Editing a nanobody against a MarR-type helix-turn-helix protein

A histidine sits in a loop just past the end of a helix on the target, an HTH MarR-type domain-containing protein from Actinomycetes. Small nonpolar residues flank it, and a patch of acidic and basic side chains lies nearby. The binder is a 114-residue nanobody, numbered sequentially along its chain rather than by an antibody scheme. Every structure here is modeled and every verdict on binding is predicted from the modeled interface, with nothing measured.

Target sequence: MRGTSLTEAQRRVLAVLSHGGLLSIDQISRDAELTRLRARTIVSALRGRGLVAPGVGIGSGRYRITSSGLARARVRAA

Starting binder: DVQLQESGGGLVQAGGSLRLSCAASGSFSSFLLTGWWRQAPGKEREFVARIARDGSTFLADSVKGRFTISIDSAENTLALQMNRLKPEDTAVYYCFAIGDDSYWGQGTQVTVSS

A model of the two together, with the target as the first chain:
């Protein structure tokens, strides 16, 4: 059985960020349909794993996906 | 499995307009986020625009004011209206859909001649 270390909600946040750009917690929570609290918690966890990083300037409140995060995002040709 | 099919690409003169469409095998309302990427030869892929299930939109700075993204619920299609096209808009355009998994289509070529 193949295991994954990411939860469904964590995968959704990575997928939302996989389109590029810098997103705030508000934008992430709206796009991923999570509460602000859950989105903040998930972003913190993904940062700890190196899959998400803060944007330009500490405290900007915006986040981006890293190259490691892109590799973990499940994006397929349809 | 989700299937996405882009259409509407082509050759257009600078200053012209094109409308891209993306059809999905399922309802667009089943996705959290849908949108468009593009990739020019020799360059990294570039985000263009996305629309969320609640209707909110976000467009890249390079296309703001020229491109509009929308969903046609009656036709079940995602659209990208591209106005005032520039040669630097030349690329293959891919629609994408994000849900439990993320998908994108085969792409449609847009070429803007000067």
């Amino acid at each position: 059985m193949r295991g994954t270390s990411l939860t469904e909600a964590q995968r959704r946040v990575l997928a939302v960020l996989s389109h590029g750009g810098l997103l705030s917690i508000d934008q992430i929570s709206r796009d991923a349909e999570l509460t602000r609290l859950r989105a903040r918690t998930i972003v913190s966890a993904l940062r700890g794993r190196g899959l998400v990083a803060p944007g330009v300037g500490i405290g900007s409140g915006r986040y981006r996906i890293t190259s490691s995060g892109l590799a973990r995002a499940r994006v397929r040709a349809a | 499995d989700v299937q996405l099919q882009e259409s509407g690409g082509g050759l257009v003169q600078a200053g012209g307009s094109l409308r891209l469409s993306c059809a999905a095998s399922g309802s667009f309302s089943s996705f959290l986020l849908t949108g468009w990427w593009r990739q020019a030869p020799g360059k990294e892929r570039e985000f263009v625009a996305r629309i969320a299930r609640d209707g909110s939109t976000f467009l890249a700075d390079s296309v703001k004011g020229r491109f509009t993204i929308s969903i046609d619920s009656a036709e079940n299609t995602l659209a990208l209206q591209m106005n005032r096209l520039k040669p630097e808009d030349t690329a293959v355009y891919y629609c994408f859909a994000i849900g439990d998994d993320s998908y994108w289509g085969q792409g449609t070529q847009v070429t803007v001649s000067s």

At the start, binder Phe47 and Phe96 rest against that histidine, His19. In CDR2, Arg50, Arg53 and Asp54 form salt bridges with target Asp31, Glu33 and Arg30, respectively. Each design edits the best binder so far, called the reference, and is compared with it.

The first design is Leu33Tyr+Arg50Asn. Both original side chains touch target Asp31, the arginine through its salt bridge. The variant is predicted to lose much of its affinity for the target. It finds no reliable pose, so loss of the charge pair is only a plausible cause.

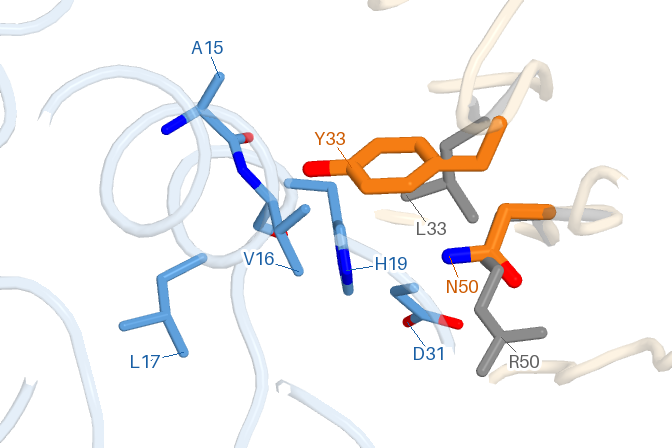
Leu33Tyr+Arg50Asn overlaid on the reference pose near target His19 and Asp31, with old side chains gray, new ones orange and target residues blue. In every panel, a dashed line is a polar contact in that particular model; the description keeps to bonds found in a majority of the models.

Logged Asp54Tyr+Ser102Glu. Asp54 pairs with target Arg30, while Ser102 in CDR3 touches target Val75 and shares a backbone hydrogen bond with Arg76. Predicted affinity for the target: improved. The pose shifts, Tyr54 lies against target Glu33, and Glu102 hydrogen-bonds to His19. Binder Trp37 also gains a hydrogen bond to that histidine, and Arg50 one to its backbone. This fuller engagement may outweigh the lost salt bridge. Both edits carry forward.

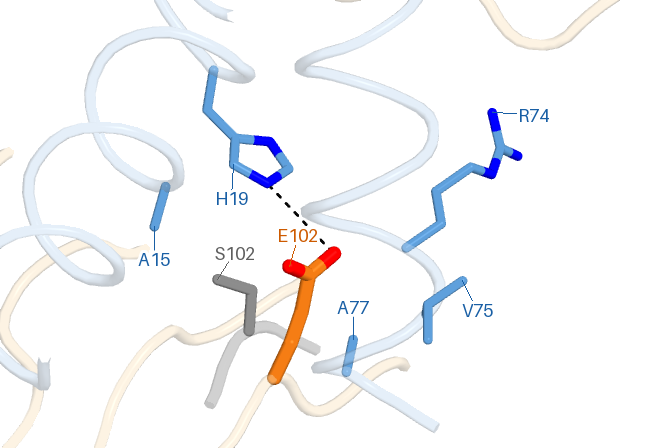
Ser102Glu with target His19, Arg74 and Val75.

Next is Tyr54Ser+Thr57Ile in CDR2. Tyr54 touches target Glu33, and Thr57 has no lasting contact. This variant may well bind more tightly than the reference, the model predicts. Ser54 meets target Arg30 and hydrogen-bonds to Asp31, while Ile57 stays off the interface. A small hydroxyl probably suits that carboxylate, though neither edit is tested alone. Both are kept.

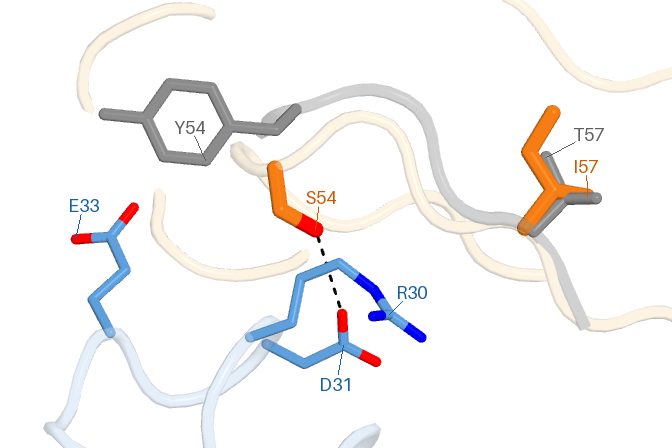
Tyr54Ser+Thr57Ile with target Arg30, Asp31 and Glu33.

Ser56Tyr+Phe58Glu changes a CDR2 serine that hydrogen-bonds to target Asp31 and a ring that covers target Gly20. As modeled, it appears to impair binding. Tyr56 leans on target Arg30 and Glu58 hydrogen-bonds to Gln27, but Asp31 loses its bonds from binder positions 54 and 56, likely a poor exchange.

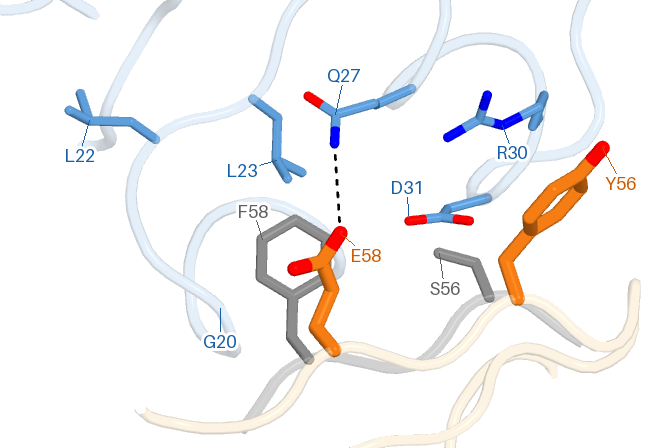
Ser56Tyr+Phe58Glu with target Gly20, Gln27, Arg30 and Asp31.

Leu33Ile+Phe58Ala alters the CDR1 leucine, now against target His19, and the ring over Gly20. The variant is expected to lose affinity. Ile33 contacts target Val16 instead, and Ala58 still reaches Gly20. Either the different branching or the missing ring could loosen the fit around the histidine's loop.

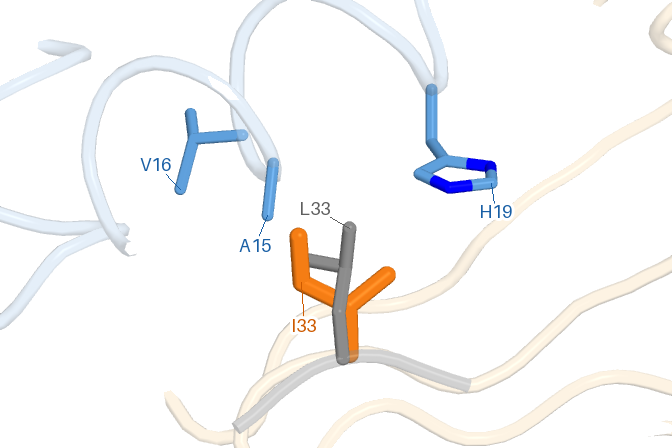
Leu33Ile with target Ala15, Val16 and His19.

Logged Phe58His+Ile98Leu. Phe58 rests on target Gly20, and Ile98 in CDR3 on His19. Computed affinity: about the same, so the reference stays. His58 meets target Leu23 and Gln27, and Leu98 meets Ala15. Binder Glu102 engages His19 as Leu33 and Arg50 stop pressing against it, so gains and losses may cancel.

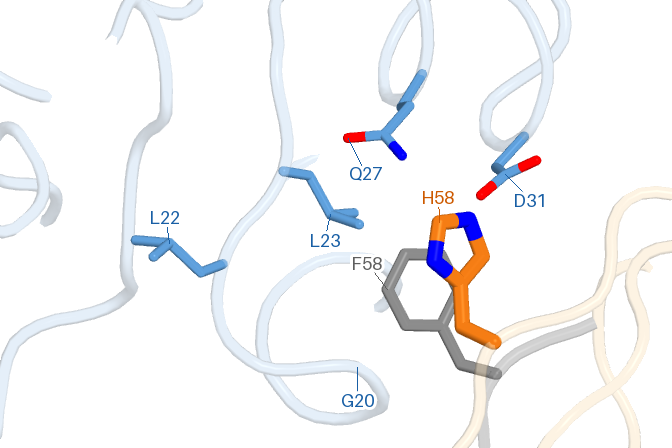
Phe58His with target Gly20, Leu23 and Gln27.

Arg50Pro+Phe96Leu replaces two residues that touch target His19, with Arg50 also bonding to its backbone and pairing with Asp31. By prediction, this variant may well bind far less tightly than the reference. No dependable pose emerges. Proline cannot supply the charge and could distort the strand, while leucine offers the histidine no aromatic face.

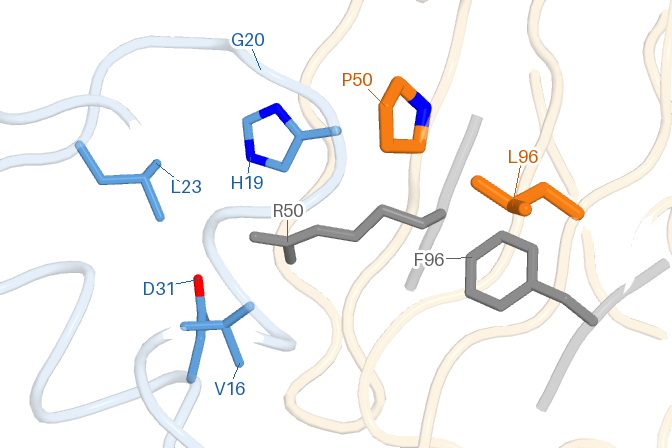
Arg50Pro+Phe96Leu with target His19, Gly20 and Asp31.

In Leu33Ile+Glu102Gln, the original leucine lies against target His19 and the glutamate only grazes His19 and Arg76. The modeled pair appears to weaken binding. Gln102 hydrogen-bonds to target His19 and touches Val75, while Ile33 again turns to Val16. Both Ile33 designs fall behind, which casts suspicion on isoleucine without isolating it.

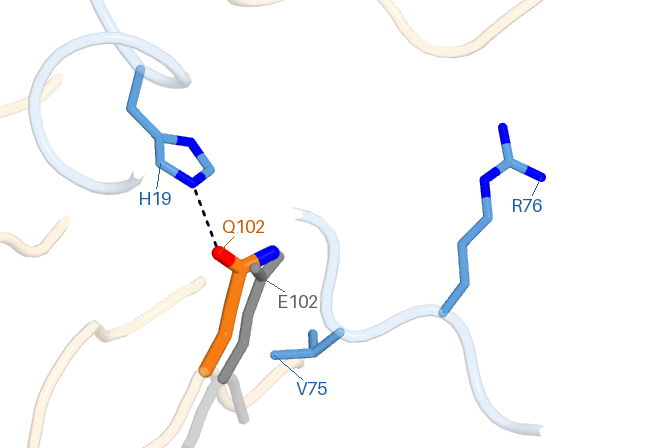
Glu102Gln with target His19, Val75 and Arg76.

Ile98His+Asp100Arg edits CDR3, where Ile98 touches target His19 and Asp100 has no stable partner. The variant is predicted to gain affinity. His98 and binder Leu33 settle on target Ala15, and Glu102 hydrogen-bonds to His19. Arg100 merely brushes target Arg11, so the benefit may come from repacking along the helix. Both edits join the reference.

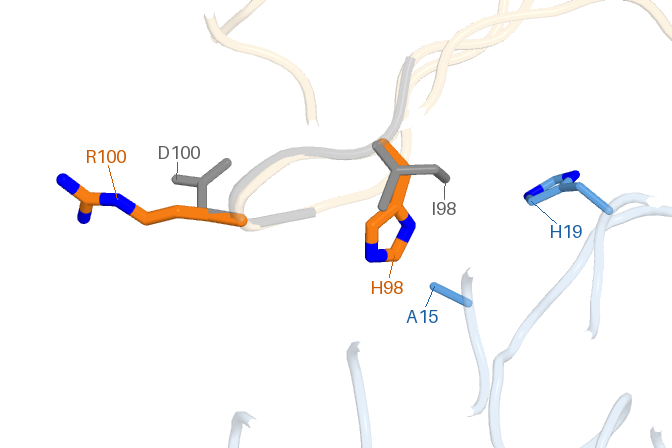
Ile98His+Asp100Arg with target Ala15 and His19.

Logged Ser54Trp+Glu102His. Ser54 touches target Arg30 and hydrogen-bonds to Asp31, and Glu102 bonds to target His19. Predicted affinity: much worse. The new side chains keep those contacts and add others, though binder Trp104 comes away from His19. That loss may matter, but the contacts do not readily explain so large a drop.

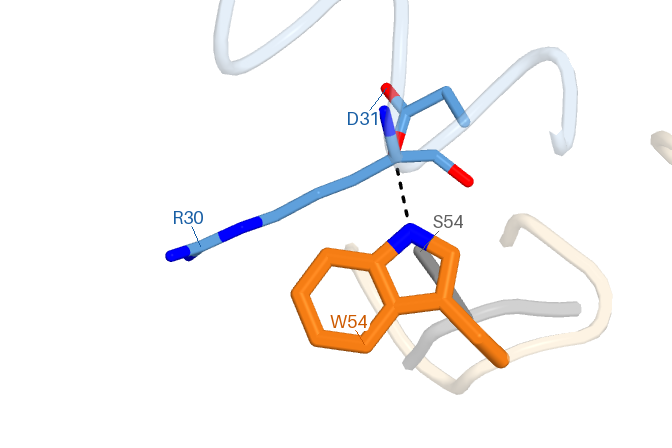
Ser54Trp with target Arg30 and Asp31.

Arg53Tyr+Phe96Trp replaces an arginine that pairs with target Glu33, close to the like-charged Arg12, and enlarges a ring on His19. In the model, this variant may well bind far more weakly. The pose shifts, with Tyr53 only skimming target Glu33, and Trp96 skimming Ala15 and Ser18. Binder Trp37 loses His19. The broken salt bridge and a crowded histidine pocket are both plausible causes.

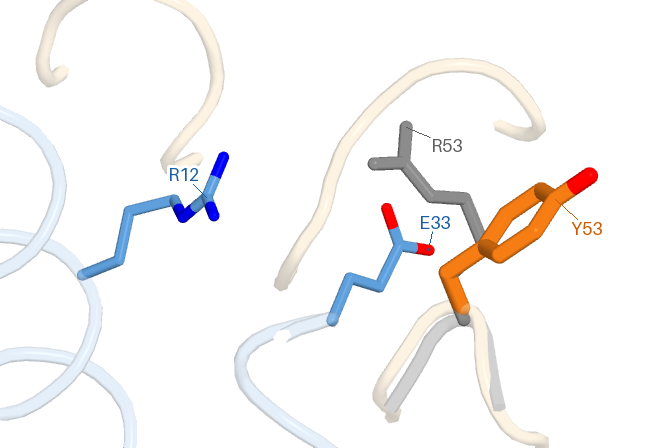
Arg53Tyr with target Arg12 and Glu33.

Arg50Asn+Arg53Gln puts amides in place of the arginines paired with target Asp31 and Glu33. As computed, it appears to impair binding severely. The binder cannot be placed with confidence, and neutral amides are presumably poor substitutes for cations at this acidic patch.

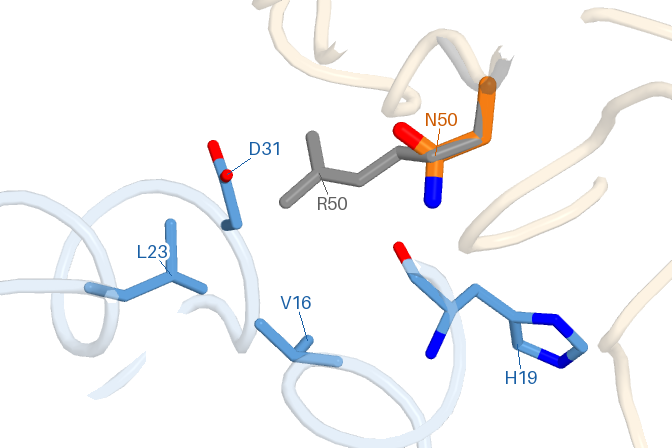
Arg50Asn overlaid on the reference pose, with target His19 and Asp31.

Ser54Asp+Phe58Ala changes the serine bonded to target Asp31 and the ring that now spans Gly20, Gly21 and Leu23. The variant is expected to lose affinity sharply. The pose shifts, Asp54 sits near target Asp31, and Ala58 scarcely reaches Gly20. Repulsion between the carboxylates is a likely contributor.

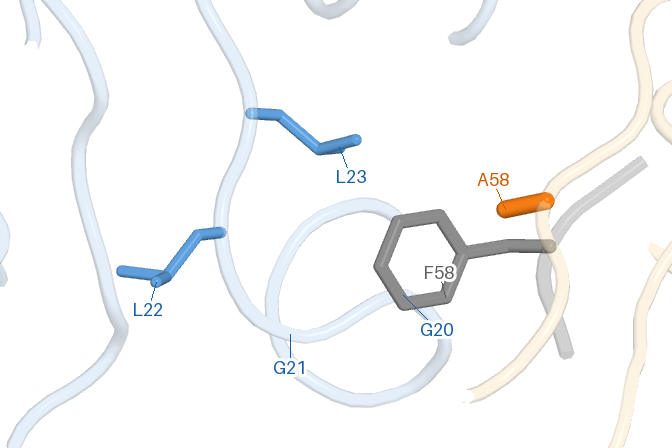
Phe58Ala with target Gly20, Gly21, Leu22 and Leu23.

Logged Leu32Ser+Phe58Ala. Leu32 in CDR1 nestles among target Arg12, Ala32 and Glu33, and Phe58 covers the target's glycine loop. Modeled affinity: greatly reduced. Ser32 holds no lasting contact, and Ala58 keeps only target Gly20. Serine is probably too short and polar to fill the leucine's place.

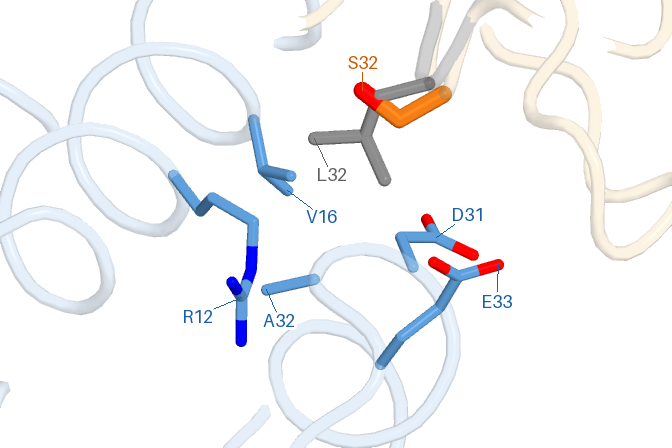
Leu32Ser with target Arg12, Ala32 and Glu33.

Arg50Ile+Ser54Gly replaces two partners of target Asp31, which also touch His19 and Arg30, respectively. The prediction is that this variant may well bind far less tightly. There is no trustworthy pose to inspect, but neither new residue has a side chain able to bond to a carboxylate, which may explain the result.

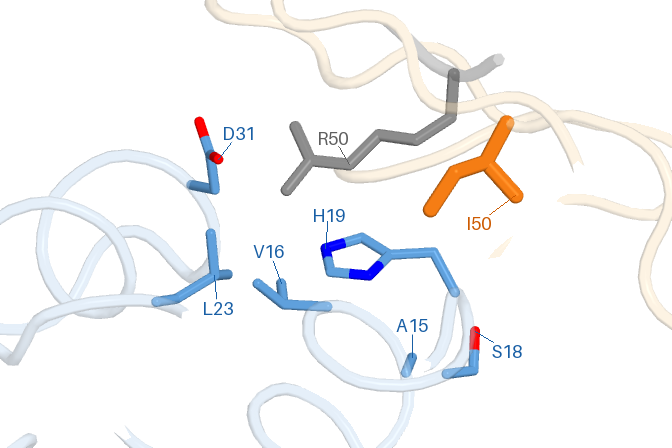
Arg50Ile with target Val16, His19 and Asp31.

In Leu33Lys+Arg53Ser, the original leucine lies on target Ala15 and Val16, and the arginine pairs with Glu33. What is modeled here appears to impair binding greatly, and the pose is unresolved. Lysine would bring a charge onto a nonpolar patch while serine gives up a salt bridge, and either could be costly.

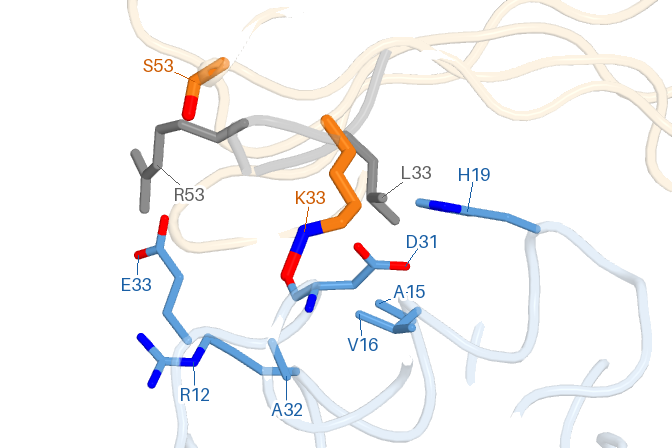
Leu33Lys+Arg53Ser with target Ala15, Val16 and Glu33.

Ser54Leu+Phe58Ala swaps the serine at target Arg30 and Asp31 and the ring on the glycine loop. The variant is predicted to roughly keep the affinity of the reference, which stays. Leu54 rests on target Glu33, and Ala58 hardly meets Gly20. Either the ring is dispensable or the leucine compensates, so Phe58Ala cannot simply be blamed for the earlier losses.

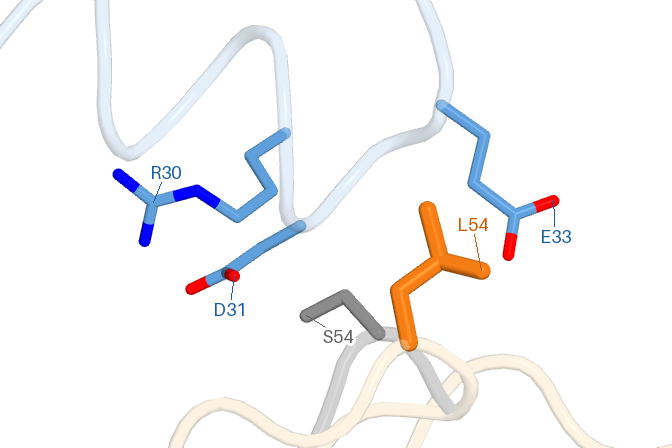
Ser54Leu with target Arg30, Asp31 and Glu33.

Logged Arg50Trp+Ser54Glu. The old residues hold target Asp31 by a salt bridge and a hydrogen bond. Expected affinity: much worse. No convincing pose forms. Removing a cation and adding an anion probably turns attraction to Asp31 into repulsion, and tryptophan's bulk may add strain.

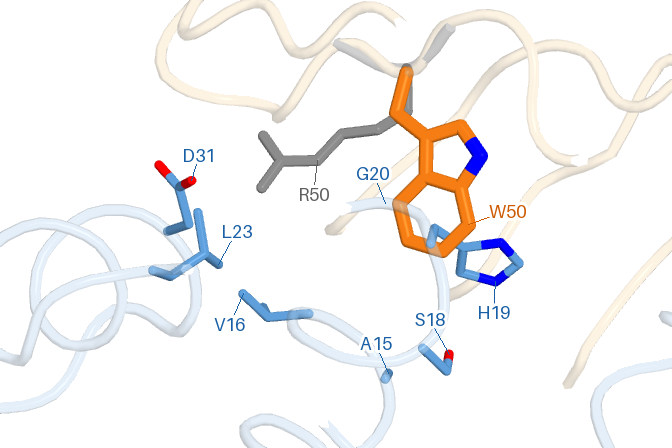
Arg50Trp overlaid on the reference pose, with target His19, Leu23 and Asp31.

Leu32Ile+Ser56Asp changes the leucine against target Arg12, Ala32 and Glu33 and a serine bonded to Asp31. As modeled, this variant may well bind about as tightly as the reference, and it is not adopted. Ile32 keeps only target Arg12. Asp56 forms a salt bridge with target Arg30 but lies against Asp31, so the new attraction may be offset by repulsion and reduced packing.

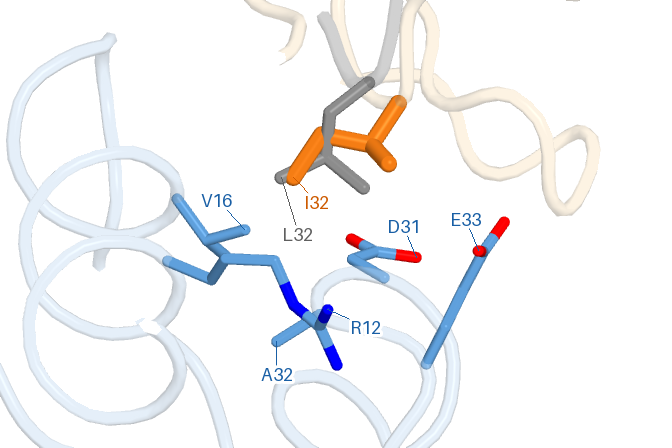
Leu32Ile with target Arg12, Ala32 and Glu33.

The best design overall is Asp54Ser+Thr57Ile+Ile98His+Asp100Arg+Ser102Glu. It is predicted to bind far better than the start, with moderate confidence in its modeled interface.

Final binder: DVQLQESGGGLVQAGGSLRLSCAASGSFSSFLLTGWWRQAPGKEREFVARIARSGSIFLADSVKGRFTISIDSAENTLALQMNRLKPEDTAVYYCFAHGRDEYWGQGTQVTVSS

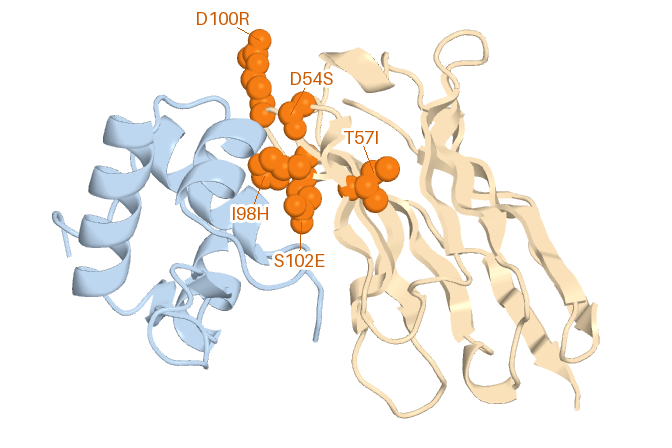
The final complex, with the target pale blue, the binder pale orange and side chains that differ from the start as orange spheres.

The predictions favor a binder that surrounds target His19 with aromatic side chains, here Trp37, Phe47, Phe96 and Trp104, and hydrogen-bonds to it through Trp37 and Glu102. They also favor positive charge facing the acidic patch, with Arg50 on target Asp31 and Arg53 on Glu33. Every design that replaces either arginine fares far worse, though always alongside another edit. Serines at binder positions 54 and 56 suit Asp31 as neutral hydrogen-bond donors, although some substitutes hold level.

Around these contacts, the models prefer a nonpolar side chain at binder position 32, leucine at 33 against target Ala15 and Val16, and histidine at 98 beside it, an edit seen only together with Arg100. Position 58 appears more forgiving. The predictions argue against an acid at 54, a small polar residue at 32, a charge at 33, and changes that pull the binder's aromatic rings away from His19.